A binder at this site on a bacterial pyridoxamine 5'-phosphate oxidase family protein had to cover exposed hydrophobic side chains while accommodating the amides and basic residues around them. All structures and outcomes were computed rather than measured, so every effect on binding is a prediction.

Target sequence: MSAIETMKEVVKTHNLLHIATLDKGRPCLRGVVYAVGDAPNILYFATQKTSRKIAQIKNDPNVAIAIDHDCPAWEDLEKAKYIKGTGTATLIESDEEMKMAFGLLIKKFPFLANLPGDPSDSAGVKIVIKQALVTDNTISFAHTEELNF

Starting minibinder, 71 residues: GERVEVSLKRFTDADLAVFITAVFGGEFPNPAAEIERLRGKVEKITKEQLEKVEAILRAAPFVLRRLFSFD

Predicted structure:
């Protein structure tokens, strides 16, 4: 399986990513749930407009991400496939892209469509991965390839 | 199939959104109205529907925590 095919598999089969944002040069890390867009390096998540991560990406769009894999039995780590990468995160401004991104999130997490509240309190965020390191232990231990977008 | 009674008395608004999604399916035009209709009631659903509700209720807080995080 090629590195691009492995990356496609990883982003499609996971629900949580960790994203590092910058607060005046200091890294801040949290998990977000996401949906993959039209390419394996395009990821979407939503969050409250008033959150710290929104203010941070508005000030500096540079981010790092990880979609990691863990196993309940440590012996299964020999099969782990995971990615980490760097790129940008920006607020979605286009109504068309916003509708698509929320549609992808709702397809993945259907109960979101029926949540009460004001959808205008949420922002959509587009992550564009520019460099990814793709690890596939099924090829060889810690086999890692770099992809550039 | 076999039906069971489920009290919605302690369901939060988010729990009710899970309930209507799992039991009735799809996206509702006015979810707030559906939530108010169900608030505090006892509903009869199938065991299969209850299993779906319970599975999603266990998972939904993880999704919601990420969406409504201050950080």
């Amino acid at each position: 399986m090629s590195a691009i095919e492995t990356m496609k598999e990883v982003v499609k089969t996971h629900n949580l990513l960790h994203i590092a944002t910058l607060d005046k040069g200091r890294p801040c890390l949290r998990g977000v749930v996401y949906a993959v867009g039209d390419a394996p390096n395009i990821l979407y998540f939503a969050t409250q407009k008033t959150s710290r991560k929104i203010a941070q990406i508005k000030n500096d769009p540079n981010v790092a991400i990880a979609i990691d894999h863990d196993c309940p039995a440590w012996e299964d780590l020999e099969k782990a496939k995971y990615i980490k990468g760097t790129g940008t995160a920006t607020l979605i401004e286009s109504d068309e892209e916003m509708k698509m991104a929320f549609g992808l999130l709702i397809k993945k997490f259907p109960f979101l469509a029926n949540l009460p509240g004001d959808p205008s309190d949420s922002a959509g965020v587009k992550i564009v991965i520019k460099q990814a390191l793709v690890t596939d232990n099924t090829i060889s231990f810690a086999h890692t390839e770099e992809l550039n977008f | 199939g076999e039906r069971v009674e489920v009290s919605l008395k302690r369901f939060t608004d988010a729990d009710l959104a899970v309930f209507i999604t799992a039991v009735f399916g799809g996206e509702f035009p006015n979810p707030a109205a559906e939530i108010e209709r169900l608030r505090g009631k006892v509903e009869k659903i199938t065991k299969e529907q209850l299993e779906k509700v319970e599975a999603i209720l266990r998972a939904a807080p993880f999704v919601l925590r990420r969406l409504f995080s201050f950080d």

In the starting model, binder helices 1 and 2 and their connecting loop lay against the target segment from Pro110 to Pro116. Helix 3 covered target Phe109, Phe111 and Leu112 and the neighboring strands, and the binder's tail reached target Arg30, Arg52 and Lys53. Each mutant was made from and compared with the current lead, initially this design.

Changing binder aspartate 71 to tryptophan gave a mutant that ranked far worse. The terminal aspartate had formed a salt bridge with target Arg30 and a backbone hydrogen bond to Lys53. The mutant could not be placed reliably on the target, possibly because a bulky, neutral indole could not replace a carboxylate at this basic patch.

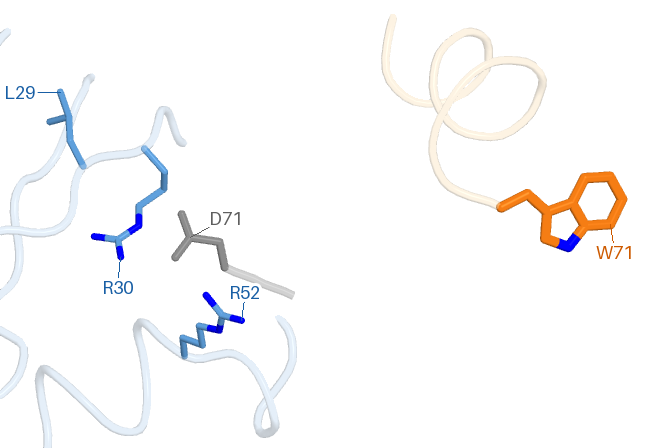
Aspartate 71 (gray) to tryptophan (orange), overlaid on the earlier pose, with target Leu29, Arg30 and Arg52 in blue. Throughout, dashed lines are the polar contacts of just the one model drawn; the text counts only contacts that most of the models share.

Substituting threonine 21 to glutamine together with valine 63 to leucine was expected to reduce affinity sharply. Thr21 in helix 1 had touched target Pro110 and Phe111 and hydrogen-bonded to Asn114, while Val63 in helix 3 met target Phe109 and Phe111. Longer side chains may have crowded this surface, but the binding mode was uncertain and neither substitution was tested alone.

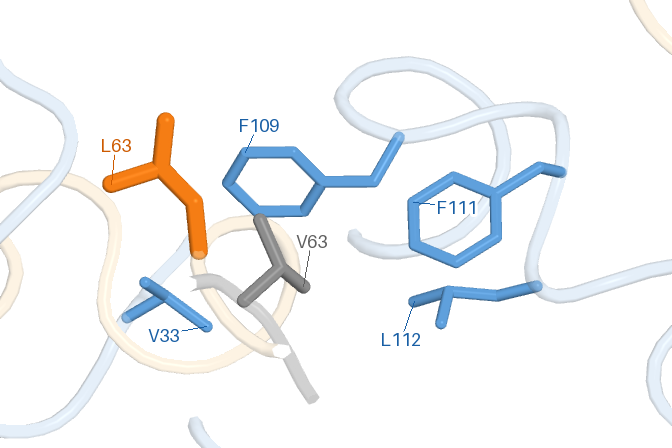
Valine 63 to leucine, overlaid on the earlier pose, with target Val33, Phe109, Phe111 and Leu112.

The phenylalanine 70 to proline mutant ranked far better and became the current lead. This tail position kept its main-chain hydrogen bond with the backbone of target Arg52 but no longer packed against that residue. Proline restricts backbone rotation, so it may have held the tail in a shape suited to the bond.

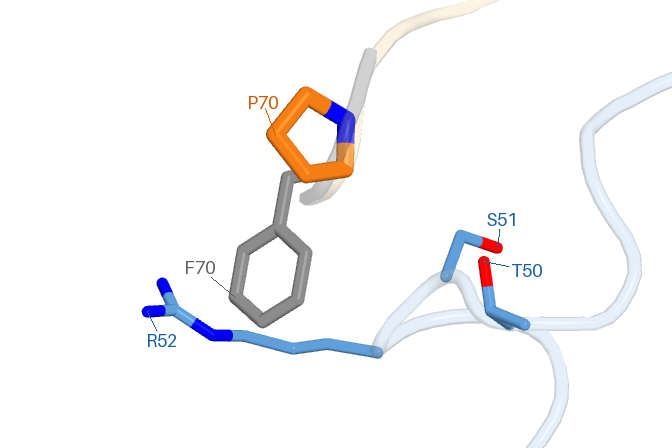
Phenylalanine 70 to proline, with target Thr50, Ser51 and Arg52.

With glutamate 27 changed to threonine and arginine 66 to leucine, the binder was less likely to bind, by the model. Loop position 27 still touched target Ala113. In helix 3, Arg66 had lain against target Val32 and Val33, whereas leucine met Leu16, Gly31 and Val33, and binder Phe62 lost its contact with Val33. The cost could not be assigned to either substitution.

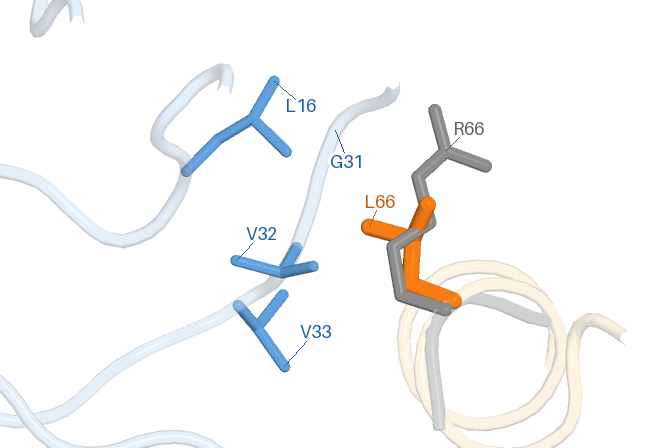
Arginine 66 to leucine, with target Leu16, Gly31, Val32 and Val33.

Leucine 64 to isoleucine, in helix 3, ranked worse. Leucine had reached both Phe111 and Leu115 of the target, but isoleucine retained only Phe111. The two are isomers, so the position of the branch probably mattered more than hydrophobicity.

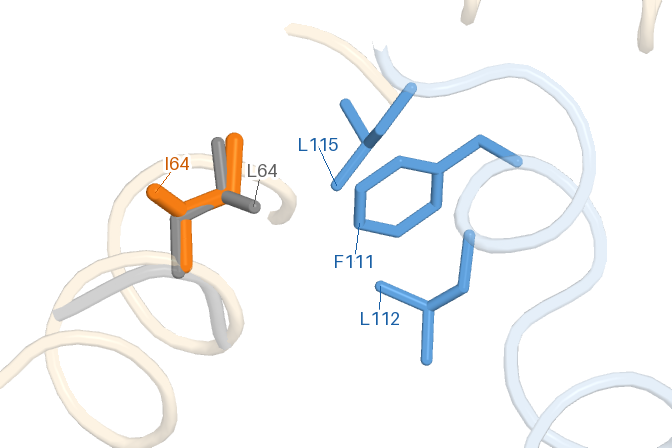
Leucine 64 to isoleucine, with target Phe111, Leu112 and Leu115.

Combining phenylalanine 28 to alanine with leucine 67 to methionine was expected to enhance affinity, and both were carried forward. Loop residue 28 kept its backbone hydrogen bond to target Asn114. In helix 3, residue 67 stayed against target Leu112, traded Ala46 for Val33, and made a backbone hydrogen bond to Thr47 in place of Gln48. Flexible methionine may have fitted the strands better, although its effect was not isolated. The gain came even as binder Phe62 lost contact with target Leu16 and Val33, and binder Phe68 with target Leu115.

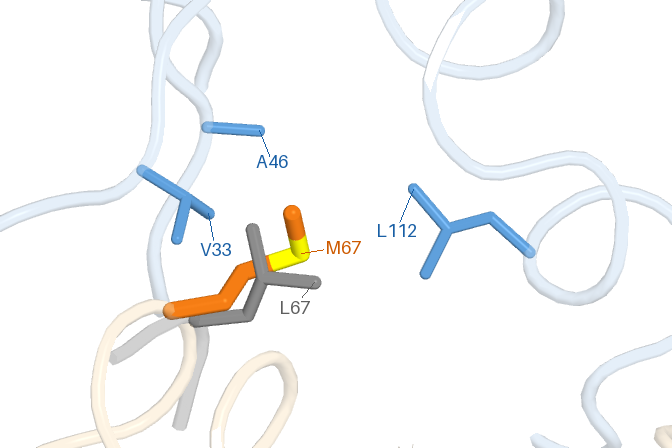
Leucine 67 to methionine, with target Val33, Ala46 and Leu112.

Phenylalanine 68 to asparagine left the ranking essentially unchanged, and the current lead was retained. The ring, at the end of helix 3, had rested on target Gln48, which asparagine only grazed. Binder Asp13 also lost contact with target Pro116. An aromatic group appeared dispensable here.

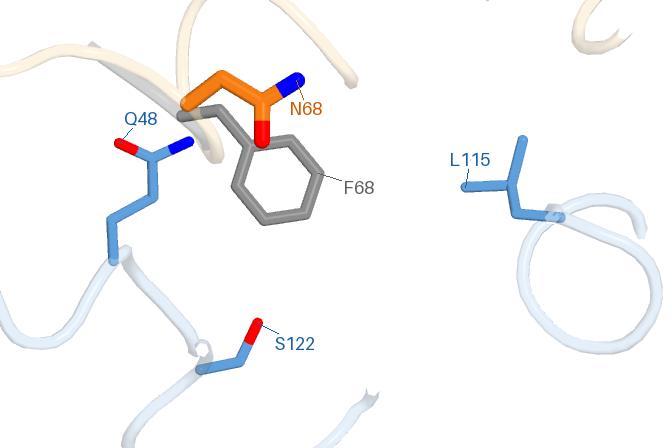
Phenylalanine 68 to asparagine, with target Gln48, Leu115 and Ser122.

Proline 31 to threonine made binding far less likely, by the model. The proline, in helix 2, had sat against target Asn114, and no dependable complex emerged for the mutant. Its ring may have both fitted that residue and shaped the adjoining binder loop.

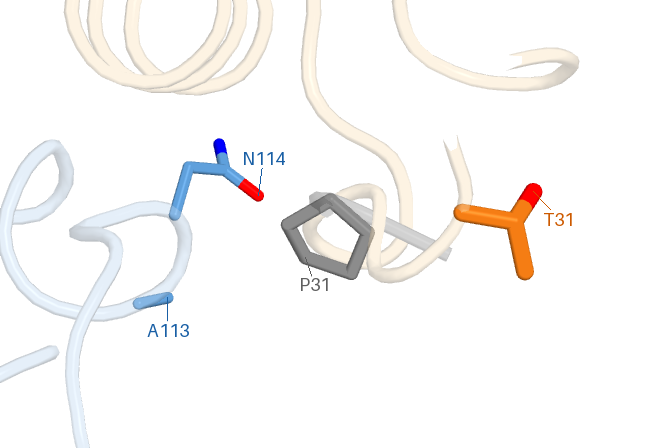
Proline 31 to threonine, overlaid on the earlier pose, with target Ala113 and Asn114.

A mutant pairing alanine 59 to glutamine with phenylalanine 68 to asparagine ranked better and became the current lead. Asn68 replaced packing against target Gln48 with a backbone hydrogen bond, and binder Asp13 again parted from target Pro116. Since Asn68 alone had been neutral, the gain pointed to Gln59 in helix 3, by itself or in combination. Neither residue at position 59 touched the target consistently, so the contacts did not explain its role.

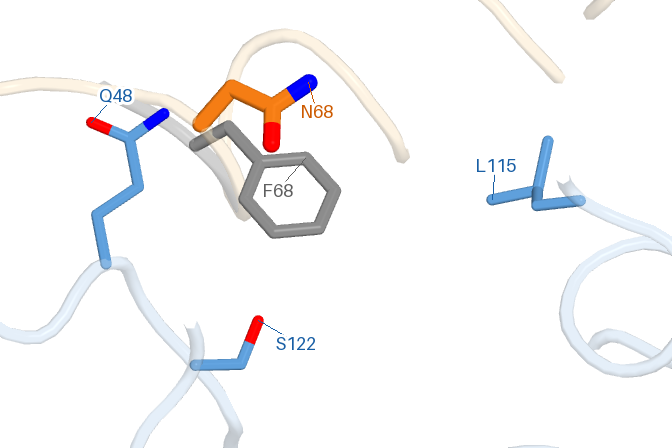
Phenylalanine 68 to asparagine in the double mutant, with target Gln48, Leu115 and Ser122.

In the tail, serine 69 to histidine was expected to reduce affinity. Both residues made a backbone hydrogen bond to target Lys53, and binder Asn68 even gained a hydrogen bond to target Gln48. These contacts offered no reason for the decline.

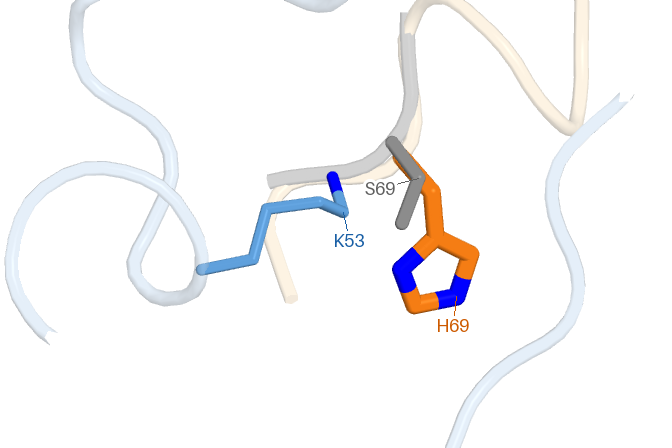
Serine 69 to histidine, with target Lys53.

Arginine 66 to tryptophan ranked far worse. Arginine had stretched across target Leu16, Val32 and Val33, and the indole exchanged Val32 for Gly31. Leucine had made the same exchange, suggesting that a flexible, positively charged side chain suited these strands better than a hydrophobic one.

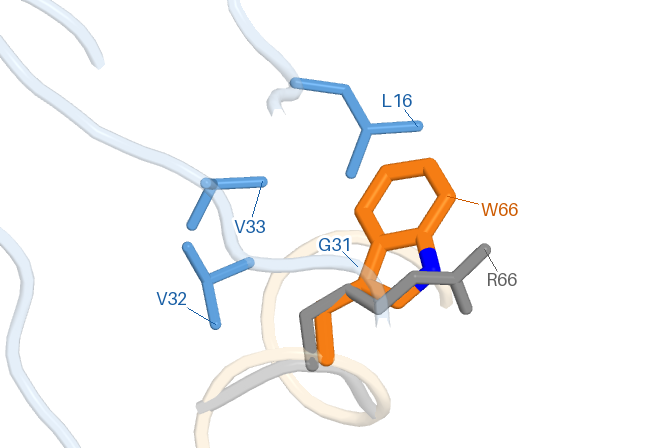
Arginine 66 to tryptophan, with target Leu16, Gly31, Val32 and Val33.

When alanine 60 to leucine accompanied aspartate 71 to leucine, expected affinity fell steeply. Residue 60 in helix 3 still touched target Phe111, but binder Leu64 no longer did. Leu71 kept backbone hydrogen bonds to target Arg30 and Lys53 and leaned on Arg52, yet lost the aspartate's salt bridges with Arg30 and Arg52. Crowding in helix 3, loss of the charge, or both could have been responsible.

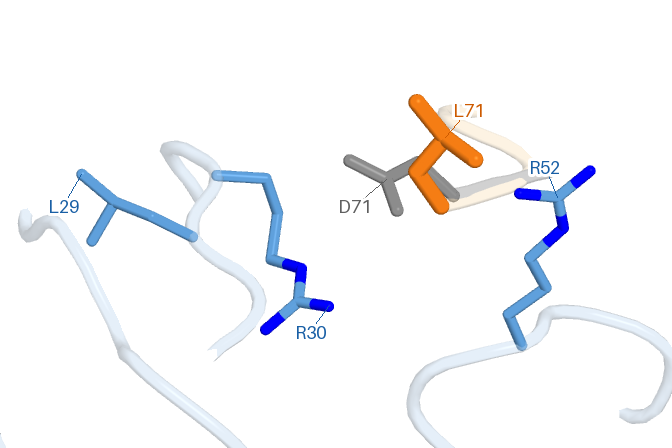
Aspartate 71 to leucine, with target Leu29, Arg30 and Arg52.

The alanine 17 to tyrosine mutant was much less likely to bind, by the model. The alanine methyl, on helix 1, had been tucked against target Asn114 and Leu115. The mutant had no well-defined placement, plausibly because a phenol ring was too large for that space.

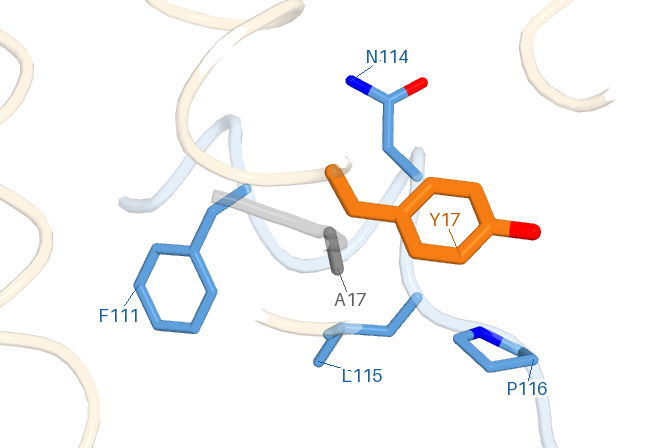
Alanine 17 to tyrosine, overlaid on the earlier pose, with target Phe111, Asn114, Leu115 and Pro116.

Proline 31 to leucine ranked far worse. Whether leucine preserved the contact with target Asn114 was unclear, as the modeled complex was unreliable. A hydrophobic side chain was apparently not enough to stand in for the ring.

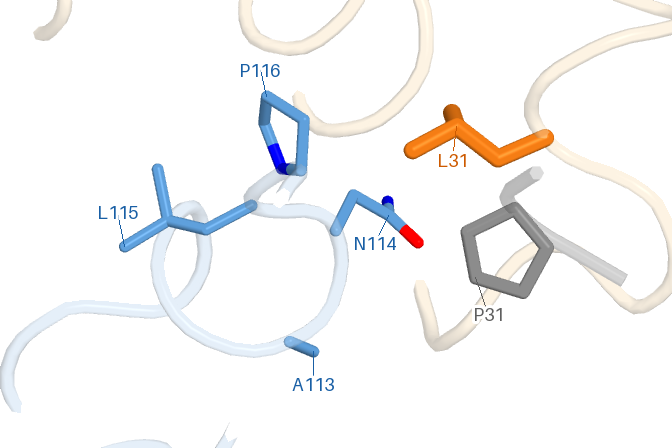
Proline 31 to leucine, overlaid on the earlier pose, with target Ala113, Asn114, Leu115 and Pro116.

Changing proline 31 to tyrosine was expected to reduce affinity greatly. Again the binder could not be positioned with confidence. Small polar, aliphatic and aromatic replacements had all fared poorly, suggesting that proline's compact shape or backbone constraint mattered beside target Asn114.

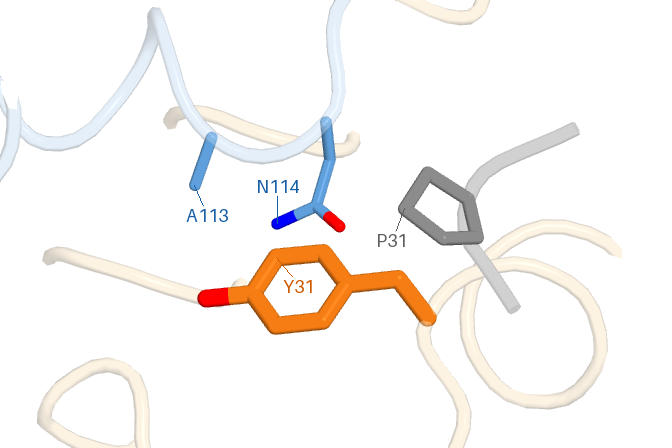
Proline 31 to tyrosine, overlaid on the earlier pose, with target Ala113 and Asn114.

Isoleucine 56 to glycine ranked better and was carried forward. The helix 3 isoleucine had touched target Phe111, whereas glycine made no persistent contact, and binder Asp13 regained its contact with target Pro116. Glycine usually destabilizes helices, but removing the side chain may have let the binder settle differently on the target.

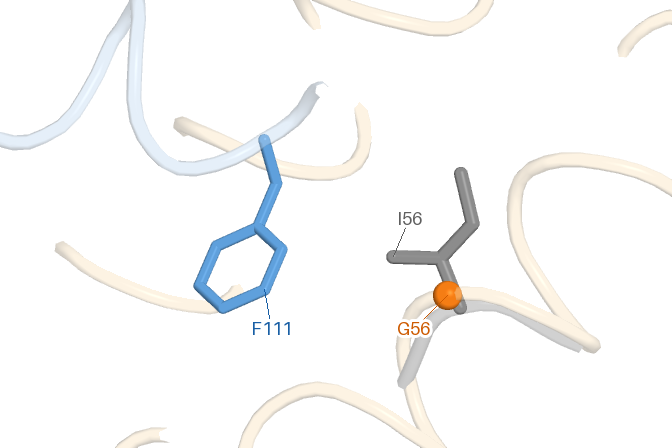
Isoleucine 56 to glycine, with target Phe111.

This mutant was the best design overall, ranking far better than the start with a confidently modeled interface. It carried phenylalanine 28 to alanine, isoleucine 56 to glycine, alanine 59 to glutamine, leucine 67 to methionine, phenylalanine 68 to asparagine and phenylalanine 70 to proline. In its model, Gln59 reached target Phe109, and Met67 lay against target Ala46 and Leu112 with backbone hydrogen bonds to Thr47 and Gln48.

Final sequence: GERVEVSLKRFTDADLAVFITAVFGGEAPNPAAEIERLRGKVEKITKEQLEKVEAGLRQAPFVLRRMNSPD

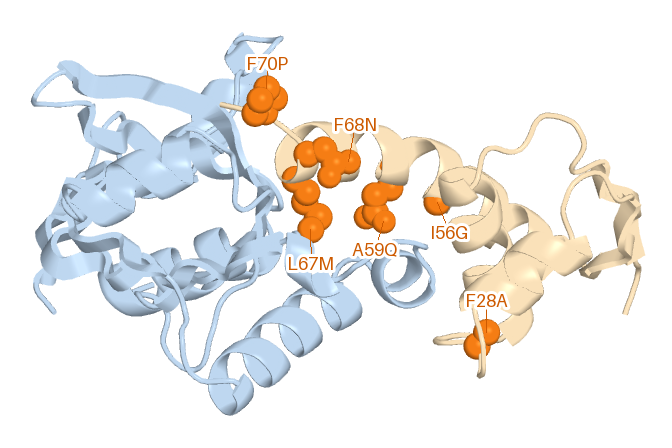
The final complex, with the target pale blue, the binder pale orange and side chains that differ from the start as orange spheres.

The predictions favored a close fit around target residues 109 to 116, with compact side chains at binder Ala17 and Pro31, leucine at 64 and glycine at 56. Binder Thr21, Ala60 and Val63 also lined target Phe111, though the evidence against enlarging them came only from double mutants. Along the target strands, the preferred designs had flexible Arg66 and Met67, while positions 28 and 68 supplied hydrogen bonds without needing aromatic rings. Glutamine was favored at 59 alongside Asn68. At the target's basic patch, the model preferred a tail of small Ser69, rigid Pro70 and acidic Asp71. The predictions argued against bulk at binder position 17, replacement of Pro31, beta-branching at 64, hydrophobic residues at 66 and loss of the acidic side chain at 71.